Interviewer: The target is a SnoaL-like domain-containing protein from Pseudomonadota.

Target sequence: MRNTLRNFSFILLCATAGMVQAADDAKAVVEGYMAAWNAHDVDKAASFLAEDAVYFDATVGTPQKGRVAARDNVIKVFVGAVPDLTWKMTSEPIVSPDGIAFQWEFAGNNSGAWSAETPATNKPLKFEGVSFVRVKDGKITYQGDYYDALGFNKQLGW

Starting minibinder: GKSYSELEDEVDRKRKREFDKIKDEVFEEAENDPDFTAEEFEEEMNEKMQKLLKELQAMLAEAAAQ

Here is the predicted structure of the unmutated complex.
């Protein structure tokens, strides 16, 4: 029930220390990743992803497989469509040995096109979500985003 | 019955309320369980979000059939 450590458990102490180090590493990676998004630096943000990272938008359901796909089909698209974007945590993150979950707010103005076929709406965007990000060896190996896609579409008049 | 516009507004309100509730429930559970894993978080979010999506789709389909 309560995770109370006993004074004589050396193995538990080593496991606890490892979890704290992994938690700090995951948090630092995610903070740097979000800072790169907020700097609107597509290549810097992508550099936080492992080469074989998977970006999964669980609301839409189509994963992007690999750093290059995630960079080109997610990061570049959102930074281009919302060049003044902000993306910030709105909760204390929950950290595990290999990843981090957090609530967030994404905001900005849709002043850029989403694709050749989907022009800018010139409408403001502000929506909340949660992400779950797995980190291994200092790189993001998985990002799952959960957000109100219907509300997102409604804000853009879609 | 309700107009389509009124039913869309009801769906919108339910969507916002239930999404906020799902976020709060899953994060509260994780905060109260130091052994809560990333996989458990993902499974709970996916399950609850899929259930909500099905409910909203059913409401919209019913409205479109009227």
């Amino acid at each position: 029930m309560r995770n109370t450590l006993r004074n004589f458990s050396f193995i538990l102490l080593c496991a606890t220390a490892g979890m704290v180090q992994a938690a700090d590493d995951a948090k630092a990676v995610v903070e740097g990743y979000m800072a790169a998004w907020n700097a609107h630096d597509v290549d810097k943000a992508a550099s936080f992803l492992a080469e074989d990272a998977v970006y999964f938008d669980a609301t839409v359901g189509t994963p992007q497989k690999g750093r290059v796909a995630a960079r080109d089909n997610v990061i570049k698209v959102f930074v281009g469509a919302v060049p003044d974007l902000t993306w910030k945590m709105t909760s204390e993150p929950i950290v595990s040995p290999d990843g981090i979950a957090f609530q967030w707010e994404f905001a900005g103005n849709n002043s850029g096109a989403w694709s050749a076929e989907t022009p800018a709406t010139n409408k403001p965007l502000k929506f909340e979500g949660v992400s779950f990000v797995r980190v291994k060896d200092g790189k993001i190996t998985y990002q799952g985003d959960y957000y109100d896609a219907l509300g997102f579409n409604k804000q853009l008049g879609w | 019955g309700k107009s389509y516009s009124e039913l869309e507004d009801e769906v919108d309100r339910k969507r916002k309320r239930e999404f906020d509730k799902i976020k709060d429930e899953v994060f509260e559970e994780a905060e109260n369980d130091p052994d809560f894993t990333a996989e458990e978080f993902e499974e709970e979010m996916n399950e609850k979000m899929q259930k909500l999506l099905k409910e909203l789709q059913a409401m919209l389909a019913e409205a479109a059939a009227q």

Designer: All structures and outcomes here are computed rather than measured, with changes in binding reflecting how a structure prediction model rates each variant's interface.

Interviewer: What do E39M and E42K do in the binder's second helix?

Designer: The modelled interface deteriorates. Glu39 has a salt bridge to the target's Arg134 but sits near the like-charged Asp98; methionine touches Asp98 and gives up the bridge. Lys42 reaches the target's Phe132 and Tyr142, while binder Phe41 loses Phe132. Either swap could be responsible.

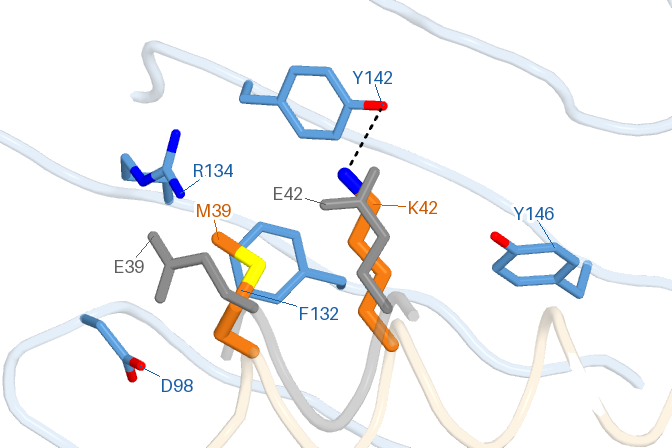
E39M and E42K near target Asp98, Phe132 and Arg134, with old side chains gray, new ones orange and target residues blue. Only one of the repeated predictions is pictured each time, with dashes for its possible hydrogen bonds; the text follows the consensus of the predictions, so the two can differ.

Interviewer: And R15A with F19I, in the first helix?

Designer: That scores far below the start, which remains the template. Arg15 normally pairs with the target's Asp148 and touches Leu150, while Phe19 rests against target Tyr147. With both replaced, the binder cannot be placed reliably.

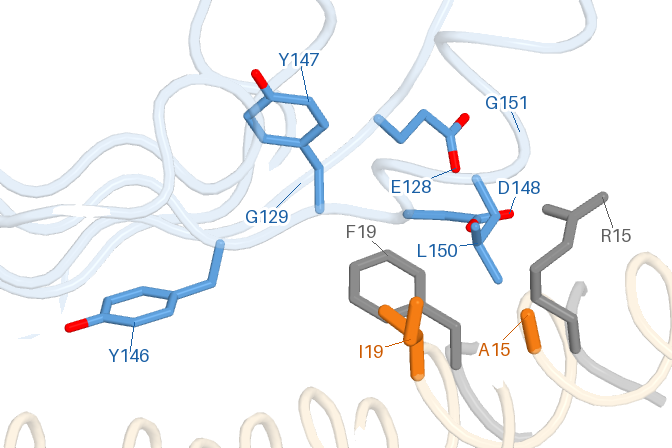
R15A and F19I near target Tyr147, Asp148 and Leu150.

Interviewer: What about E42H alone?

Designer: The modelled interface improves greatly, and this becomes the template. Glu42 only grazes the target's Tyr142 and Tyr146. Histidine hydrogen-bonds to both and lies against Tyr146 and target Phe56. A ring with polar nitrogens seems well suited to this aromatic patch and its hydroxyls.

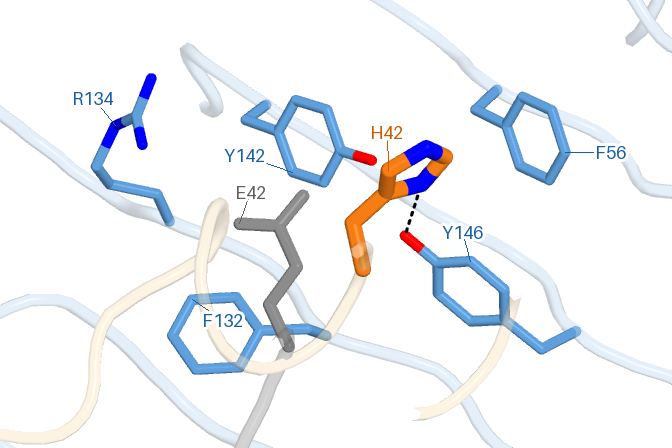
E42H near target Phe56, Tyr142 and Tyr146.

Interviewer: How does R15Q fare with P34D, in the loop between the helices?

Designer: It scores below the template. Gln15 hydrogen-bonds to the target's Asp148 but loses the salt bridge and the Leu150 contact. Position 34 hardly meets the target either way, so I suspect the missing arginine, though the swaps are not separated.

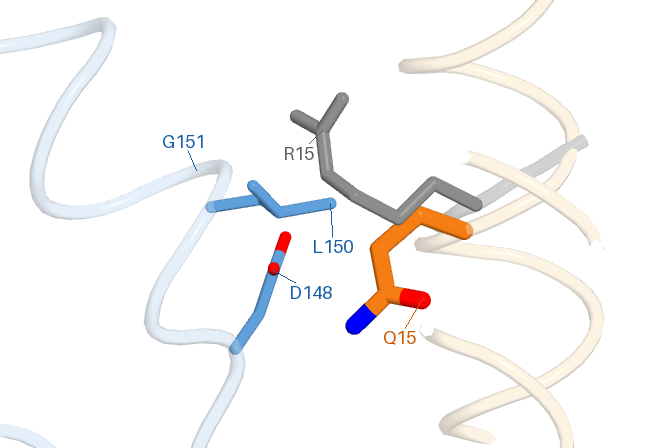
R15Q near target Asp148 and Leu150.

Interviewer: And F36M, also in the loop?

Designer: The modelled interface deteriorates sharply, and the binder shifts. Phe36's backbone hydrogen bond to the target's Ser96 disappears, and methionine just brushes target Ile94. The ring may help hold this template's loop in position.

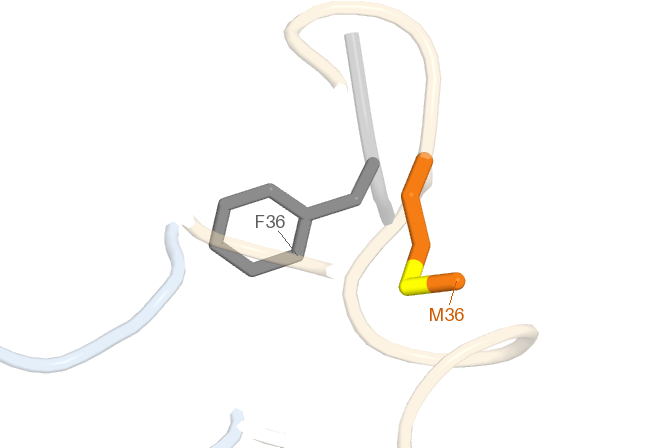
F36M, with the old binder laid onto the new pose and no target residue close enough to draw.

Interviewer: What happens with F27M, in the first helix, plus P34G?

Designer: The design scores above the template and replaces it, so both swaps join His42. Met27 covers the same target residues as phenylalanine: Ile94, Ala101, Phe102, Gln103 and Val130. Gly34 stays peripheral. The contacts don't explain the gain; a more adaptable side chain or a freer loop might.

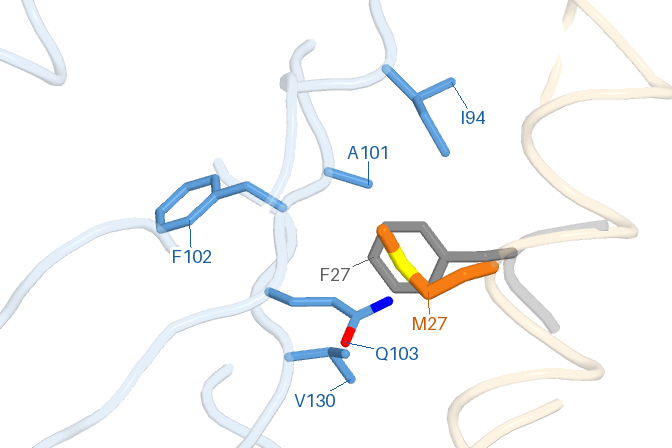
F27M near target Ile94, Ala101, Phe102, Gln103 and Val130.

Interviewer: How about D35Q in the loop and F41M in the second helix?

Designer: The modelled interface deteriorates. Gln35 gains contact with the target's Pro97, but Met41 keeps only Phe132, whereas Phe41 also spans target Ala101, Val130, Ser131 and Tyr146. Losing that broad aromatic face is the likelier cause.

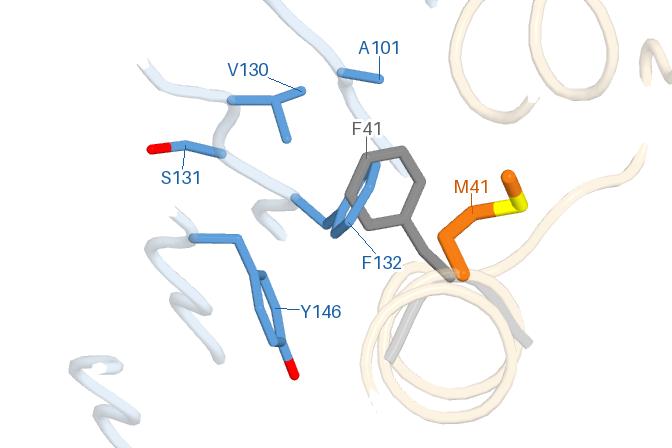
F41M near target Ala101, Val130, Phe132 and Tyr146.

Interviewer: Suppose D35N is paired with F36M on this template?

Designer: It scores about level. Asn35, like aspartate, skims the target's Ser96 and Pro97. Met36 gives up the ring's contacts with target Ile94, Ala101 and Phe132, but this time the backbone bond to Ser96 survives, which may matter more.

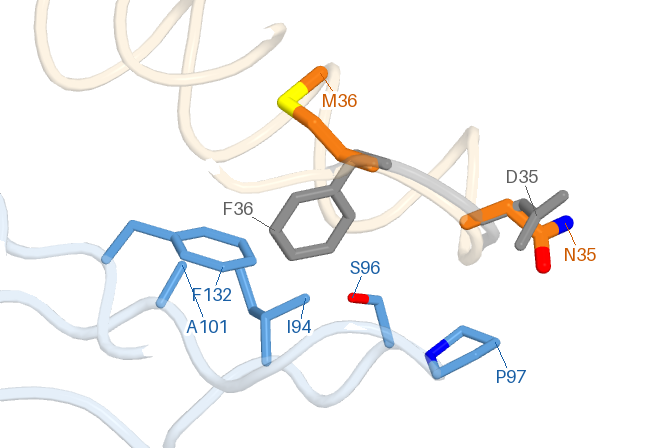
D35N and F36M near target Ile94, Ser96, Pro97 and Phe132.

Interviewer: And D12S, in the first helix, with D35F?

Designer: This design falls below the template. Serine gives up Asp12's salt bridge to the target's Lys154, while Phe35 leans on target Pro97. The lost charge pair could be the cost, though both designs that bring position 35 against Pro97 also slip.

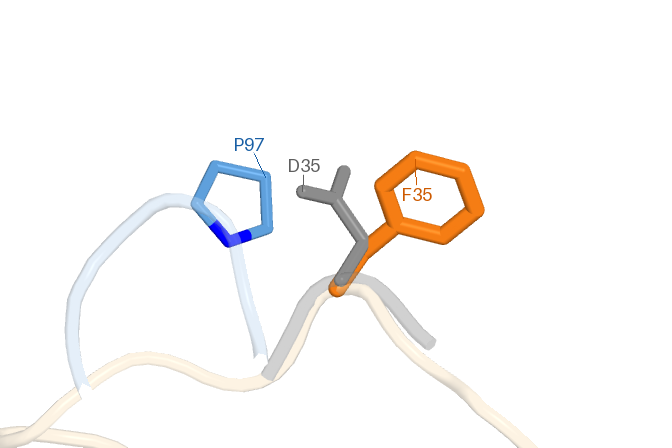
D35F beside target Pro97.

Interviewer: What comes of M27K with the loop swap T37Y?

Designer: The modelled interface deteriorates badly, with no trustworthy placement of the binder. Lysine puts a charge where Met27 meets the target's largely hydrophobic patch around Ile94 and Val130. Tyrosine adds bulk where Thr37 touches target Asp98. Either could be disruptive.

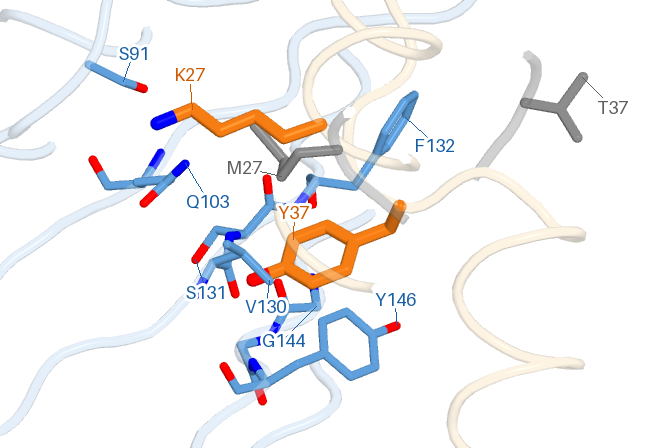
M27K and T37Y laid onto the earlier design's pose, with target Gln103, Val130 and Phe132.

Interviewer: What about F19G and E39Y?

Designer: They score far below the template. Neither new residue keeps a stable contact, so Phe19's hold on the target's Tyr147 and Asp148 goes, along with Glu39's bridge to Arg134. Binder Lys23 also loses its bridge to target Glu128. Glycine may additionally loosen the first helix.

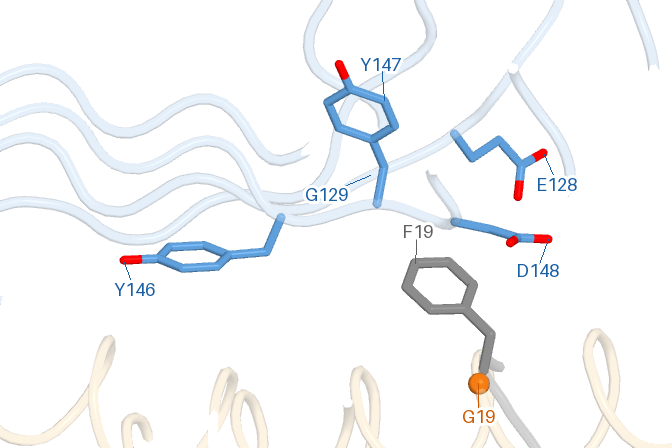
F19G near target Glu128, Tyr147 and Asp148.

Interviewer: And A38L, at the start of the second helix?

Designer: The modelled interface deteriorates. Leucine retains alanine's backbone bond to the target's Asp98 and its contacts with Phe132 and Tyr142, and adds Arg134. No contact is lost to explain it, but the larger side chain may crowd this spot.

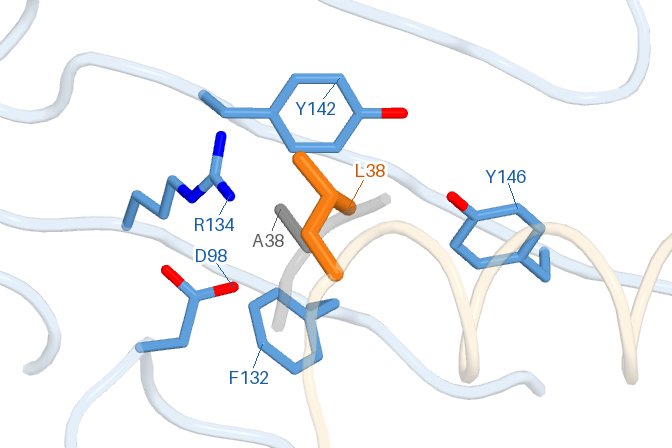
A38L near target Asp98, Phe132, Arg134 and Tyr142.

Interviewer: What does F19M do by itself?

Designer: The modelled interface barely changes. Met19 keeps the target's Asp148 but leaves Tyr147, and Lys23's salt bridge lapses. Binder Met49 now reaches target Tyr146 and Tyr147, perhaps compensating. The template keeps Phe19.

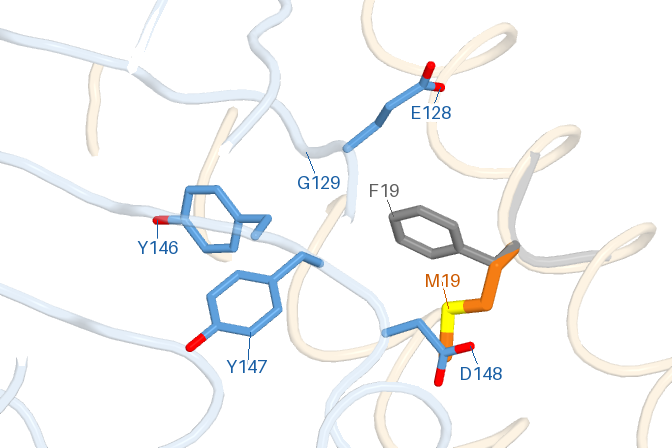
F19M near target Tyr147 and Asp148.

Interviewer: How about K23R in the first helix with L56N in the second?

Designer: That scores on a par with the template. Arginine reproduces lysine's contacts with the target's Gln103 and Val130 and its bridge to Glu128, as suits another long, positive side chain. Asn56 meets target Leu150 more closely than leucine does, with no evident benefit.

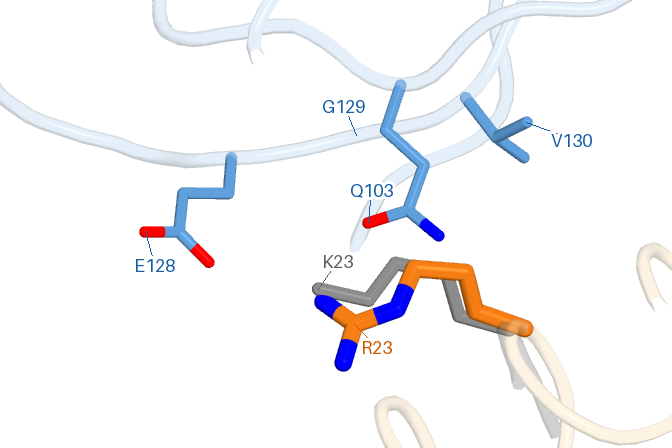
K23R near target Gln103, Glu128 and Val130.

Interviewer: And F36M alone, now that Met27 and Gly34 are present?

Designer: The modelled interface holds roughly steady. The ring's contacts go, and binder Met27 leaves the target's Ile94, but the backbone bond to Ser96 remains. The same swap is very costly on the earlier template, so Met27, Gly34 or both apparently make it tolerable.

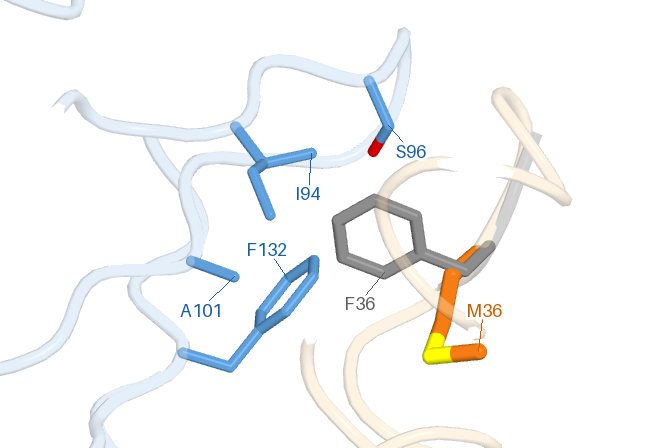
F36M near target Ile94, Ser96, Ala101 and Phe132.

Interviewer: What about A38S and M45L, both in the second helix?

Designer: The design scores far below the template, and the binder moves. Ser38 loses the backbone bond to the target's Asp98 and the contacts with Phe132 and Tyr142. Leu45 keeps target Tyr146 but trades Val130 for Phe132. Phe36's backbone bond and Glu39's salt bridge go too. Either swap could start that shift.

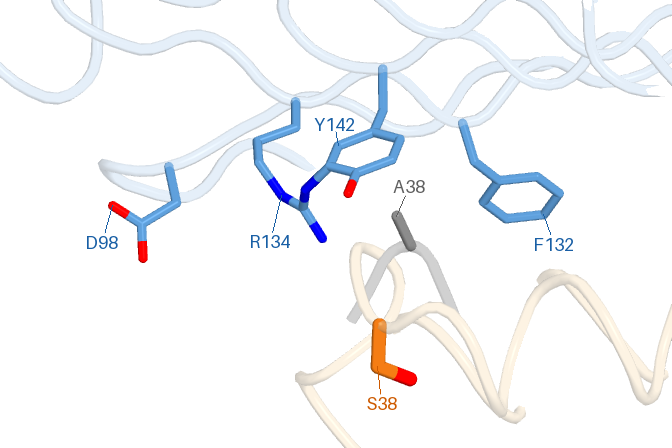
A38S near target Asp98, Phe132, Arg134 and Tyr142.

Interviewer: And K23I?

Designer: The modelled interface is essentially unchanged. Isoleucine cannot pair with the target's Glu128, but it keeps Gln103 and Val130 and adds Gly129. Nonpolar contact seems to serve about as well here as the charge.

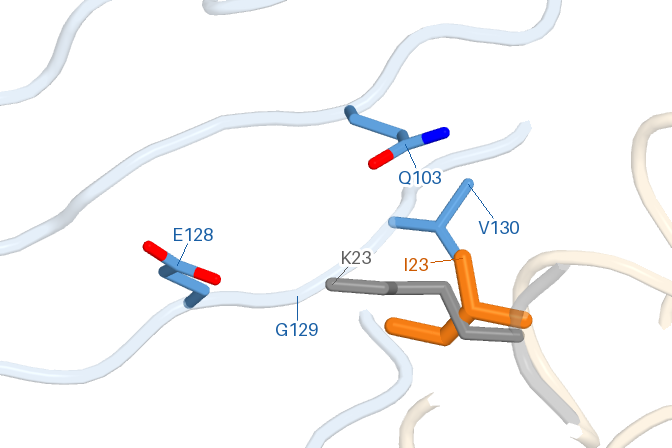
K23I near target Gln103, Glu128, Gly129 and Val130.

Interviewer: What does F19V do?

Designer: It scores about the same as the template. Like methionine, valine keeps the target's Asp148 and drops Tyr147, and Lys23's bridge lapses again. Position 19 appears not to need a ring.

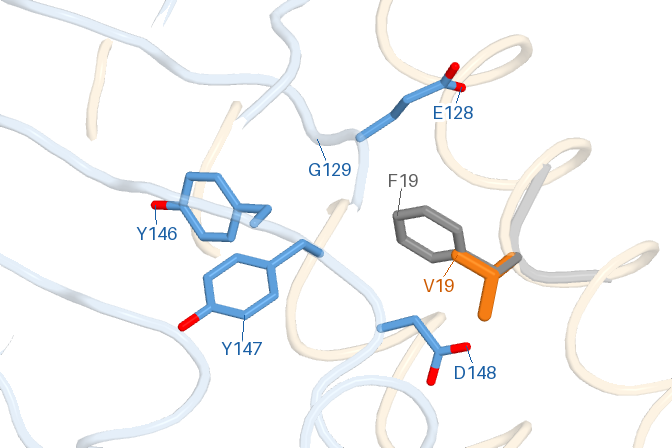
F19V near target Tyr147 and Asp148.

Interviewer: Which design is best overall?

Designer: The one carrying E42H, F27M and P34G. It scores far above the start, with a confidently predicted interface.

Final sequence: GKSYSELEDEVDRKRKREFDKIKDEVMEEAENDGDFTAEEFHEEMNEKMQKLLKELQAMLAEAAAQ

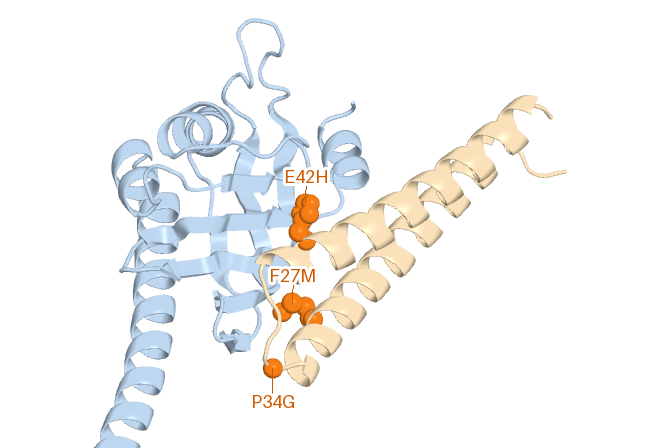
The final complex, with the target pale blue, the binder pale orange and side chains that differ from the start as orange spheres.

Interviewer: So what does this target want from a binder?

Designer: The predictions most clearly favor histidine at binder position 42, hydrogen-bonding to the target's Tyr142 and Tyr146. They also favor hydrophobic cover for the target's strands from Met27, Phe41 and Met45, a small Ala38, and backbone bonds from positions 36 and 38 to target Ser96 and Asp98. Met27 comes paired with Gly34, so they share the credit.

The salt bridges from binder Asp12, Arg15 and Glu39 to target Lys154, Asp148 and Arg134 look worth keeping, though each is only changed alongside another swap. Position 19 accepts smaller hydrophobic residues, 23 takes positive or nonpolar ones, and 36 tolerates methionine only on the later template. The predictions argue against bulk at 38 and, less certainly, against serine there, a charge at 27 or glycine at 19.